The starting design is a nanobody set against a zinc finger CGNR domain-containing protein from Pseudomonadota. Nothing here is measured: the structures and all effects on binding are computed predictions.

Target: MSTDLRPYPEPFLLGGHLAMDFLNSIEKPHIPATECLRDGEGLVRWLHLAGAIGAQDAERLRAFGSEALERTAERARGLREWFRDKLSRQRELGASALPATSLQPLREVLAEGEWYFELEENLQAGDGSHHPVVVEKVRWTSADQALQPVARAIAELLEREDLLRVKHCDGQDCSIIFIDRTKANKRRWCSMALCGNRAKIATHRARPGAHS

Starting design: EVQLLESGGGLVQAGDSLRLSCAASGRTFRYYNSGWFRQAPGKEREFVAAISALDGSTYYADSVKGRFTISRDNAKNTVYLQMNSLKPEDTAIYYCAAGLGNPDDDLSDEDIYDYWGQGTQVTVSS

This is the structural model for those sequences.
């Protein structure tokens, strides 16, 4: 479909990491599935709402035009589904990490990145003092640079996080993936208020004499 | 990711009141259970109060019941702890915590929270 006039879905941002939120940019527990990255504008909107880019970055990306951004959105969806499949296979193996040699699609996207360092003021210093902060930014030389924030997030997840803490929601028909950051490491649902309560209510009705 | 920033701490005298605030980043804070914990010098961190994201139910440690009130303003992404009738034994660093949780989790258990603030000092002099 070259044009879709439906409102863009609100992104699910409860994954606990930008890489998880990226996987959750499509929500399959609803029928029909809701695709945040359905087109170029959807991709730019999602990146901004997820905090991966700022408002000025979004404007710069939009300036590349809808045709270029459509191709970038297709690449983003492809990277997302590759990453989903990679994590699914890692979960089957019970591995806490993935070797870099198995990550060629991610390595190819990262290699395209045009990152640079900038020095900014720390506006959250608290005591009125000025503390410069080094920030890394993407140089927006093409629409495809829009892949860099999420590609970096994936790489940082794979570098720094215990993949055994990455969990699928136990909710019926829920496709949400999250990282469990609790000390107990016993989370089962993407959110108590959403899927957790629905699952508890459904289980209670199915089990005779159950009380919660 | 959620960032939590506590404020409102300070030095007060016994019998005074303080209101602590915990401001949260992001658009999703309304889905998080919120809790306040405190740690006095030389002691382990202990539960103070919690509020459920599911139904707004509140929970309190016995030592603060009747004196402290937890509340939430989802429009402002902020959780409050109103502390009345403060005592010297309330002196501690107060931490805000947030967690998505499971339905049957004990909200007084610090191990079920995903995110923690840096803390704010409350000192109550006699």

Numbering is sequential along each chain, with no antibody scheme. The binder's CDR1 lies across a hydrophobic patch formed by target Leu13, Leu14 and Leu194, while CDR2 touches target Asn197. CDR3 follows the basic target loop from Arg181 to Ser191 and reaches Met192, using backbone hydrogen bonds, packing and salt bridges. Mutations below are always in the binder.

## Mutant 1: position 33

Asn33 to Phe replaces a CDR1 residue that only grazes target Met192. Predicted binding moves upward, and this becomes the running best.

Phe33 rests against Met192, although binder Thr28 stops packing against target Leu13 and Leu14. An aromatic ring probably suits the nonpolar methionine better than a small amide does.

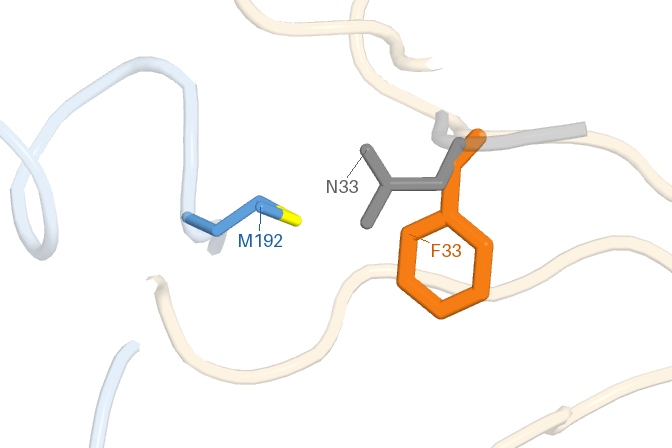
Asn33 to Phe beside target Met192, with the old side chain gray, the new one orange and target residues blue. Only one of the repeated predictions is pictured each time, with dashes for its possible hydrogen bonds; the text counts only contacts that most of the models share.

## Mutant 2: positions 33 and 100

Phe33 to Thr and Leu100 to Ala shrink two side chains. Phe33 contacts target Met192; Leu100, in CDR3, lies against target Arg187 and Ser191 and shares a backbone hydrogen bond with Met192. Compared with the running best, the pair is predicted to reduce affinity greatly and is dropped.

The binder cannot be placed reliably. Lost hydrophobic bulk is a plausible cause, but either mutation could be responsible.

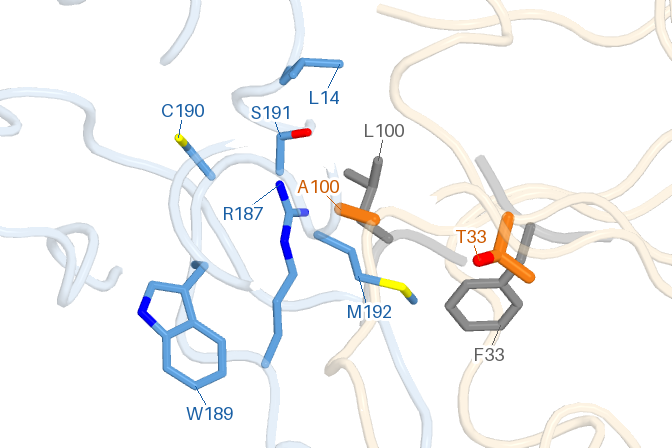
Leu100 to Ala and Phe33 to Thr, with target Leu14, Arg187, Ser191 and Met192.

## Mutant 3: positions 28 and 31

Thr28 to Asn and Tyr31 to Leu alter CDR1, where Thr28 hydrogen-bonds to the backbone of target Leu13 and Tyr31 leans on target Leu14. Predicted binding versus the running best is stronger, and both are kept.

Asn28 bonds to the backbone of target Phe12 instead, Leu31 contacts target Leu14 and Leu194, and binder Arg27 gains a salt bridge to target Glu10. Leucine may nest better between the two target leucines, though neither mutation is isolated.

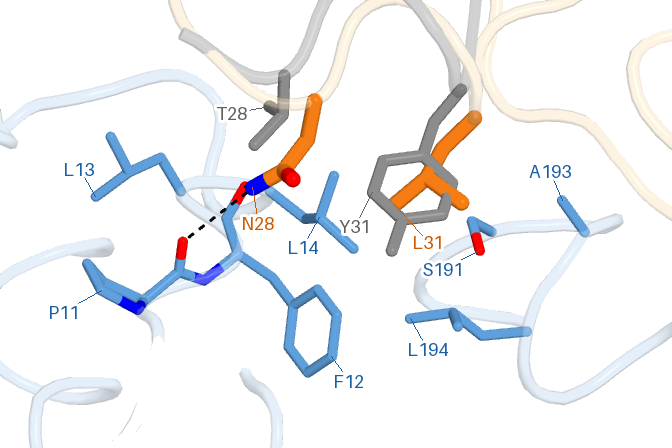
Tyr31 to Leu and Thr28 to Asn, with target Phe12, Leu13, Leu14 and Leu194.

## Mutant 4: positions 102, 108, 112 and 114

Asn102 to Ile, Ser108 to Tyr, Ile112 to Val and Asp114 to Glu all fall in CDR3. Asn102 bonds to the backbone of target Lys186 and Arg188 and contacts Arg187 and Trp189. Ser108 has no steady partner, and Ile112 brushes target Thr182. Asp114 pairs with target Arg187 and contacts Thr182, but sits near the like-charged Asp180. With these mutations, the complex is expected to be more stable, and all four are carried forward.

The pose shifts. Ile102 lies along target Lys186 and Arg187, Tyr108 reaches target His211, and Val112 stays peripheral. Glu114 pairs with target Arg181, clear of Asp180. Binder Gly101 gains a backbone bond to target Arg188 as Leu100 loses its bond to target Met192. Binder Leu31 adds contact with target Phe12 and a backbone bond to Ser191. Extra packing and less repulsion may both help, but the credit cannot be divided.

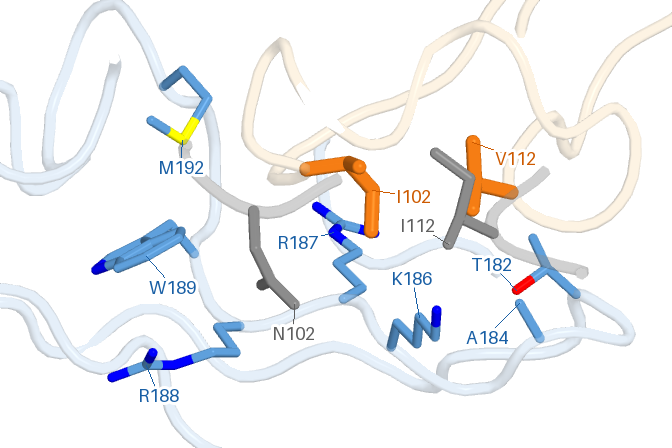
Asn102 to Ile and Ile112 to Val, with target Thr182, Ala184, Lys186 and Arg187.

## Mutant 5: positions 28, 54, 108 and 111

The mutations are Asn28 to Arg, Leu54 to Arg, Tyr108 to Leu and Asp111 to Asn. Asn28 bonds to the backbone of target Pro11 and Phe12, Leu54 in CDR2 touches target Met192, and Tyr108 meets target His211. Asp111 makes backbone bonds with target Lys183 and Ala184. Predicted binding is badly compromised, so the running best stands.

In a shifted pose, Arg28 pairs with target Glu10 while binder Arg27 loses that bridge. Leu108 has no partner, Asn111 keeps the backbone bonds, and Arg54 extends to target Asn197 and Lys200. Added positive charge may suit this basic surface poorly.

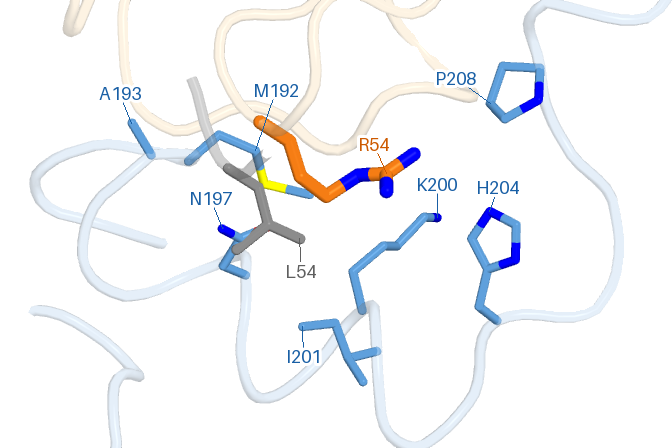
Leu54 to Arg, with target Met192, Asn197 and Lys200.

## Mutant 6: positions 32, 57, 101 and 108

This mutant combines Tyr32 to Trp, Ser57 to Asp, Gly101 to Ser and Tyr108 to Ala. Tyr32 rests on target Leu14, Ser57 has no lasting contact, Gly101 bonds to the backbone of target Arg188, and Tyr108 touches target His211. Predicted binding goes sharply downward, and none is kept.

No dependable binding arrangement emerges. Larger residues at 32 and 101 might crowd the interface, but four simultaneous changes leave the cause open.

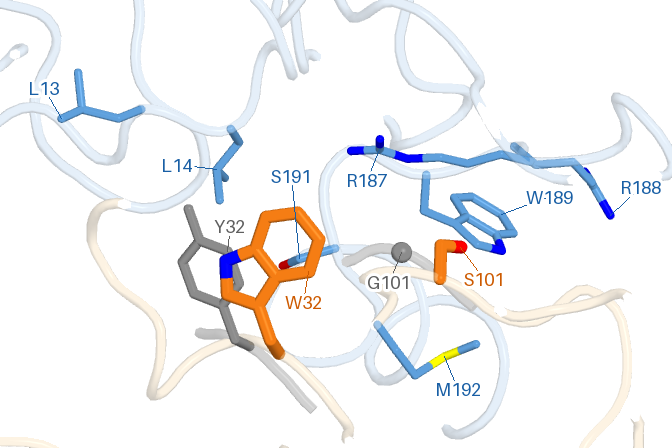
Gly101 to Ser and Tyr32 to Trp, with target Leu14, Arg187 and Arg188.

## Mutant 7: positions 59 and 103

Tyr59 to Asp changes a CDR2 residue skimming target Pro208, and Pro103 to Thr changes one seated against target Trp189. The pair is predicted to reduce affinity greatly and is discarded.

The binder moves, leaving Asp59 without a partner and Thr103 only brushing target Met192. Binder Glu114 loses its bridge to target Arg181 and nears Asp180. Proline may both stiffen CDR3 and fit the tryptophan ring, though its role is not isolated.

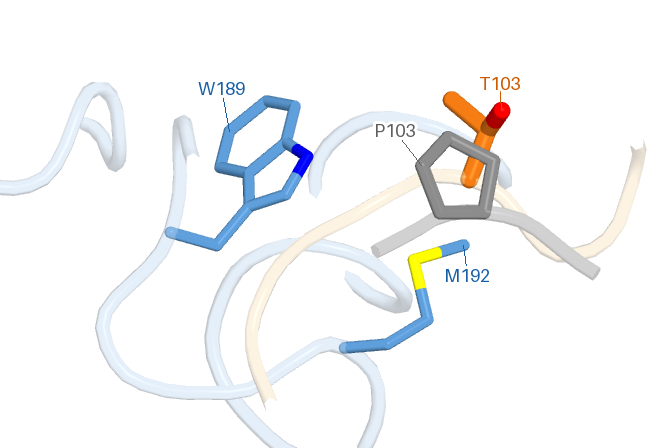
Pro103 to Thr, with target Trp189 and Met192.

## Mutant 8: positions 27, 28, 106 and 108

Here the mutations are Arg27 to Trp, Asn28 to Val, Asp106 to Gln and Tyr108 to Leu. Arg27 pairs with target Glu10 and lies against Leu13 and Leu49. Asn28 bonds to the backbone of target Pro11 and Phe12, Asp106 pairs with target Lys186, and Tyr108 contacts target His211. Against the running best, modelled binding is much weaker, and the set is rejected.

The pose changes: Trp27 and Gln106 make only glancing contact, while Val28 and Leu108 make none that lasts. Losing both salt bridges and the asparagine's hydrogen bonds probably contributes.

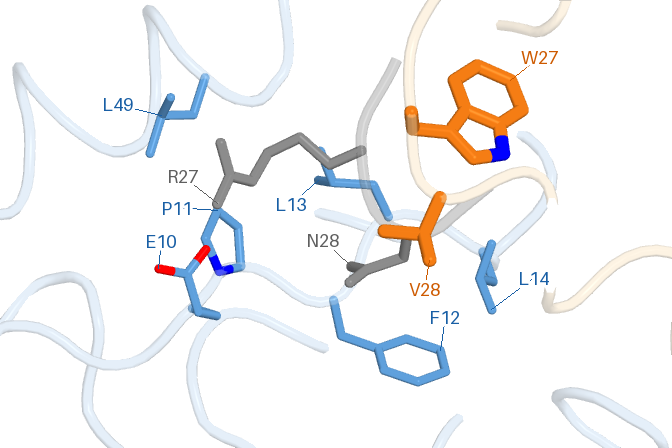
Arg27 to Trp and Asn28 to Val, with target Glu10, Pro11, Phe12, Leu13 and Leu49.

## Mutant 9: positions 100 and 115

Leu100 to Ile alters a residue lodged among target Leu14, Arg187 and Ser191; Tyr115 to Trp alters one grazing target Gly16. With both, the complex is expected to be less stable, so neither is adopted.

The pose shifts, and Ile100 trades target Leu14 for Cys190 while Trp115 finds no partner. Binder Leu31 loses its bond to target Ser191. Isoleucine's earlier branch may fit this site less well, although Trp115 could share the blame.

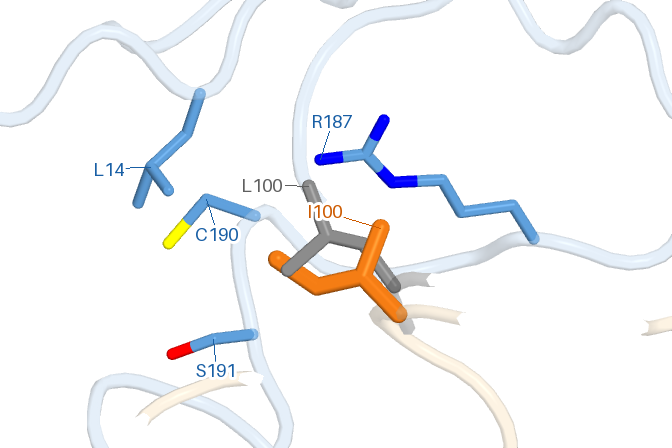
Leu100 to Ile, with target Leu14, Arg187, Cys190 and Ser191.

## Mutant 10: position 113

Tyr113 to Gln replaces a CDR3 residue that just brushes target Thr182. Binding is predicted to be compromised, and Tyr113 stays.

Gln113 makes the same faint contact, so direct interactions do not explain the loss. Binder Glu114 switches from target Arg181 to Arg187 and approaches Asp180, suggesting that the tyrosine helps shape the loop.

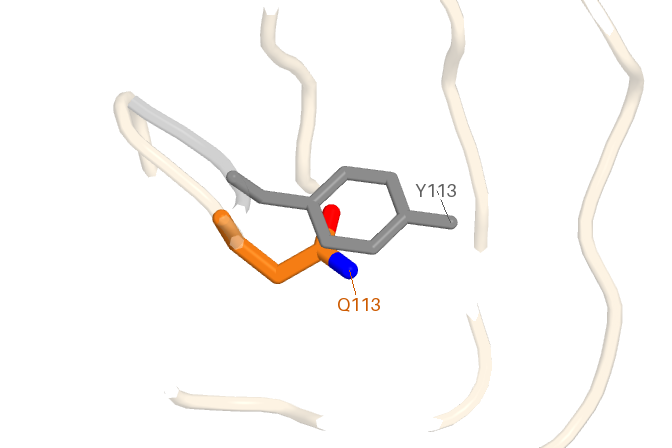
Tyr113 to Gln, with no target residue close enough to be drawn.

## Mutant 11: positions 32, 100, 103 and 104

Tyr32 to Leu, Leu100 to Arg, Pro103 to Ile and Asp104 to Gln come together. Tyr32 and Leu100 both contact target Leu14, with Leu100 also against Arg187 and Ser191. Pro103 meets target Trp189, and Asp104 has no steady partner. Predicted binding falls steeply, leaving the running best unchanged.

The complex has no trustworthy geometry. Arginine beside target Leu14 and Arg187 could bring both buried charge and repulsion, but it is only one suspect.

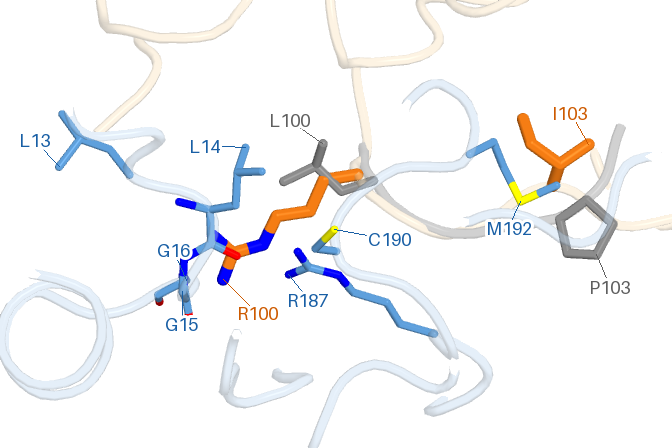
Leu100 to Arg and Pro103 to Ile, laid onto the earlier design's pose, with target Leu14, Arg187 and Met192.

## Mutant 12: position 100

Leu100 to Ala, now alone, trims the side chain touching target Leu14, Arg187 and Ser191. It is predicted to reduce affinity and is not retained.

Ala100 makes a backbone hydrogen bond to target Arg187 but loses the packing, which suggests leucine's bulk matters. The drop is milder than in mutant 2, hinting that binder Phe33 mattered there, although the backgrounds differ.

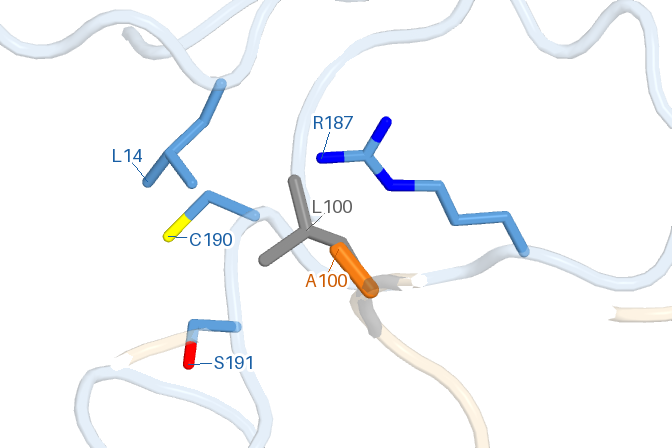
Leu100 to Ala, with target Leu14, Arg187, Cys190 and Ser191.

## Mutant 13: position 32

Tyr32 to Ala removes the ring resting on target Leu14. Computed binding is far weaker than for the running best, so Tyr32 remains.

Ala32 holds no contact. Binder Asn28 slides toward target Leu13 and Leu14, Leu31 loses its bond to target Ser191, and Glu114 its bridge to target Arg181. The tyrosine probably both covers Leu14 and positions the surrounding loops.

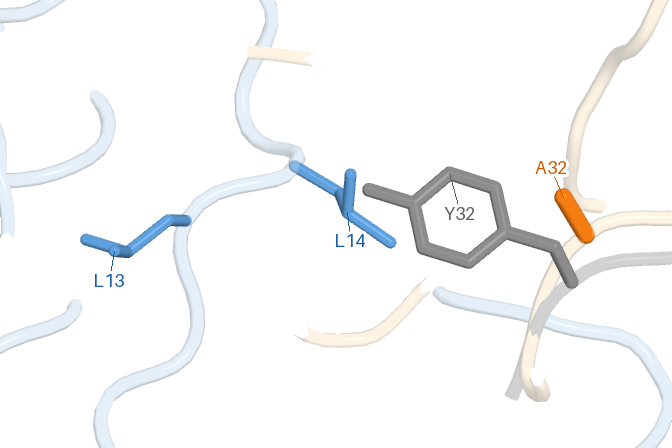
Tyr32 to Ala, with target Leu13 and Leu14.

## Mutant 14: positions 28, 32, 54 and 103

The mutations are Asn28 to Ile, Tyr32 to Ser, Leu54 to Phe and Pro103 to Tyr. The old residues engage, respectively, target Pro11 and Phe12, Leu14, Met192, and Trp189. The complex is expected to be much less stable, and all four are dropped.

The binder's position is too uncertain to assign contacts. Given mutant 13, losing the Tyr32 ring could be enough, though the others may contribute.

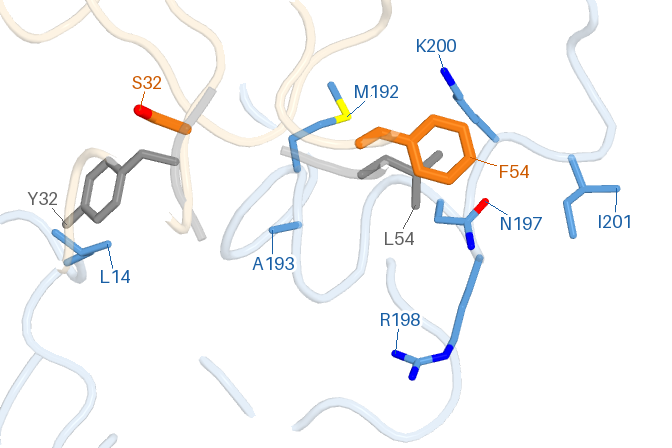
Leu54 to Phe and Tyr32 to Ser, with target Leu14, Met192 and Asn197.

## Mutant 15: positions 108 and 112

Tyr108 to Trp enlarges the ring against target His211, and Val112 to Ile restores the starting residue at a site skimming target Thr182 and Ala184. Predicted binding is compromised, and neither is kept.

Trp108 loses His211, while Ile112 remains marginal. Binder Leu31 slips from target Phe12 and Ser191, and Leu54 from target Met192. The larger ring may fit poorly, but the two mutations are not separated.

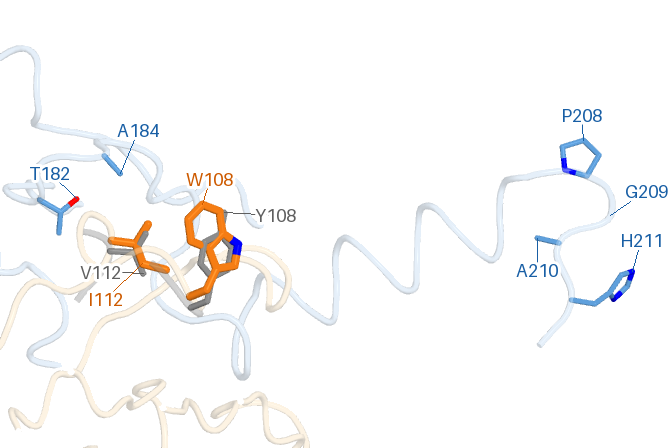
Val112 to Ile and Tyr108 to Trp, with target Thr182, Ala184 and His211.

## What the predictions favor

The best design overall is mutant 4, which also carries the mutations of mutants 1 and 3. It has a confidently modelled interface and is predicted to bind far better than the starting design.

Final design: EVQLLESGGGLVQAGDSLRLSCAASGRNFRLYFSGWFRQAPGKEREFVAAISALDGSTYYADSVKGRFTISRDNAKNTVYLQMNSLKPEDTAIYYCAAGLGIPDDDLYDEDVYEYWGQGTQVTVSS

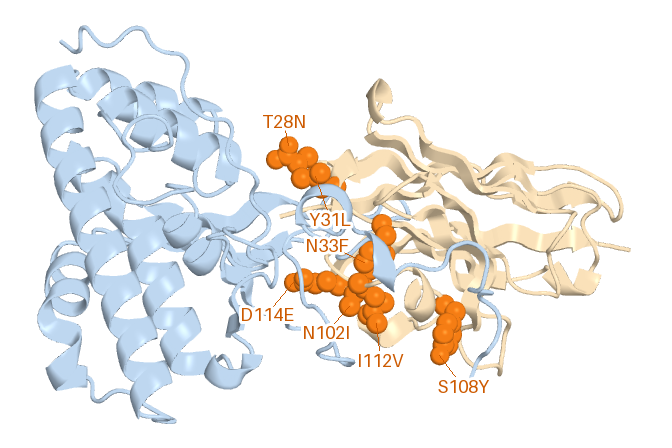
The final complex, with the target pale blue, the binder pale orange and side chains that differ from the start as orange spheres.

The predictions favor hydrophobic cover around target Leu14, supplied by binder Leu31, Tyr32 and Leu100. Single mutations support a ring at 32 and bulk at 100. They also favor Phe33, although it makes no steady contact in the final pose, and Tyr113, which may support CDR3.

The remaining preferences rest on combined mutations and modelled contacts. Along the target's basic loop, binder Gly101 and Asp111 supply backbone bonds, Ile102 and Pro103 provide nonpolar packing, and acidic Asp106 and Glu114 meet target Lys186 and Arg181. At the edges, the predictions favor binder Arg27 opposite target Glu10, a hydrogen-bonding Asn28, Leu54 against target Met192 and Tyr108 against target His211.

They disfavor shrinking positions 32 or 100 and, less certainly, replacing Pro103, removing salt bridges, adding positive charge near the target's basic residues, or bringing an acidic side chain close to target Asp180.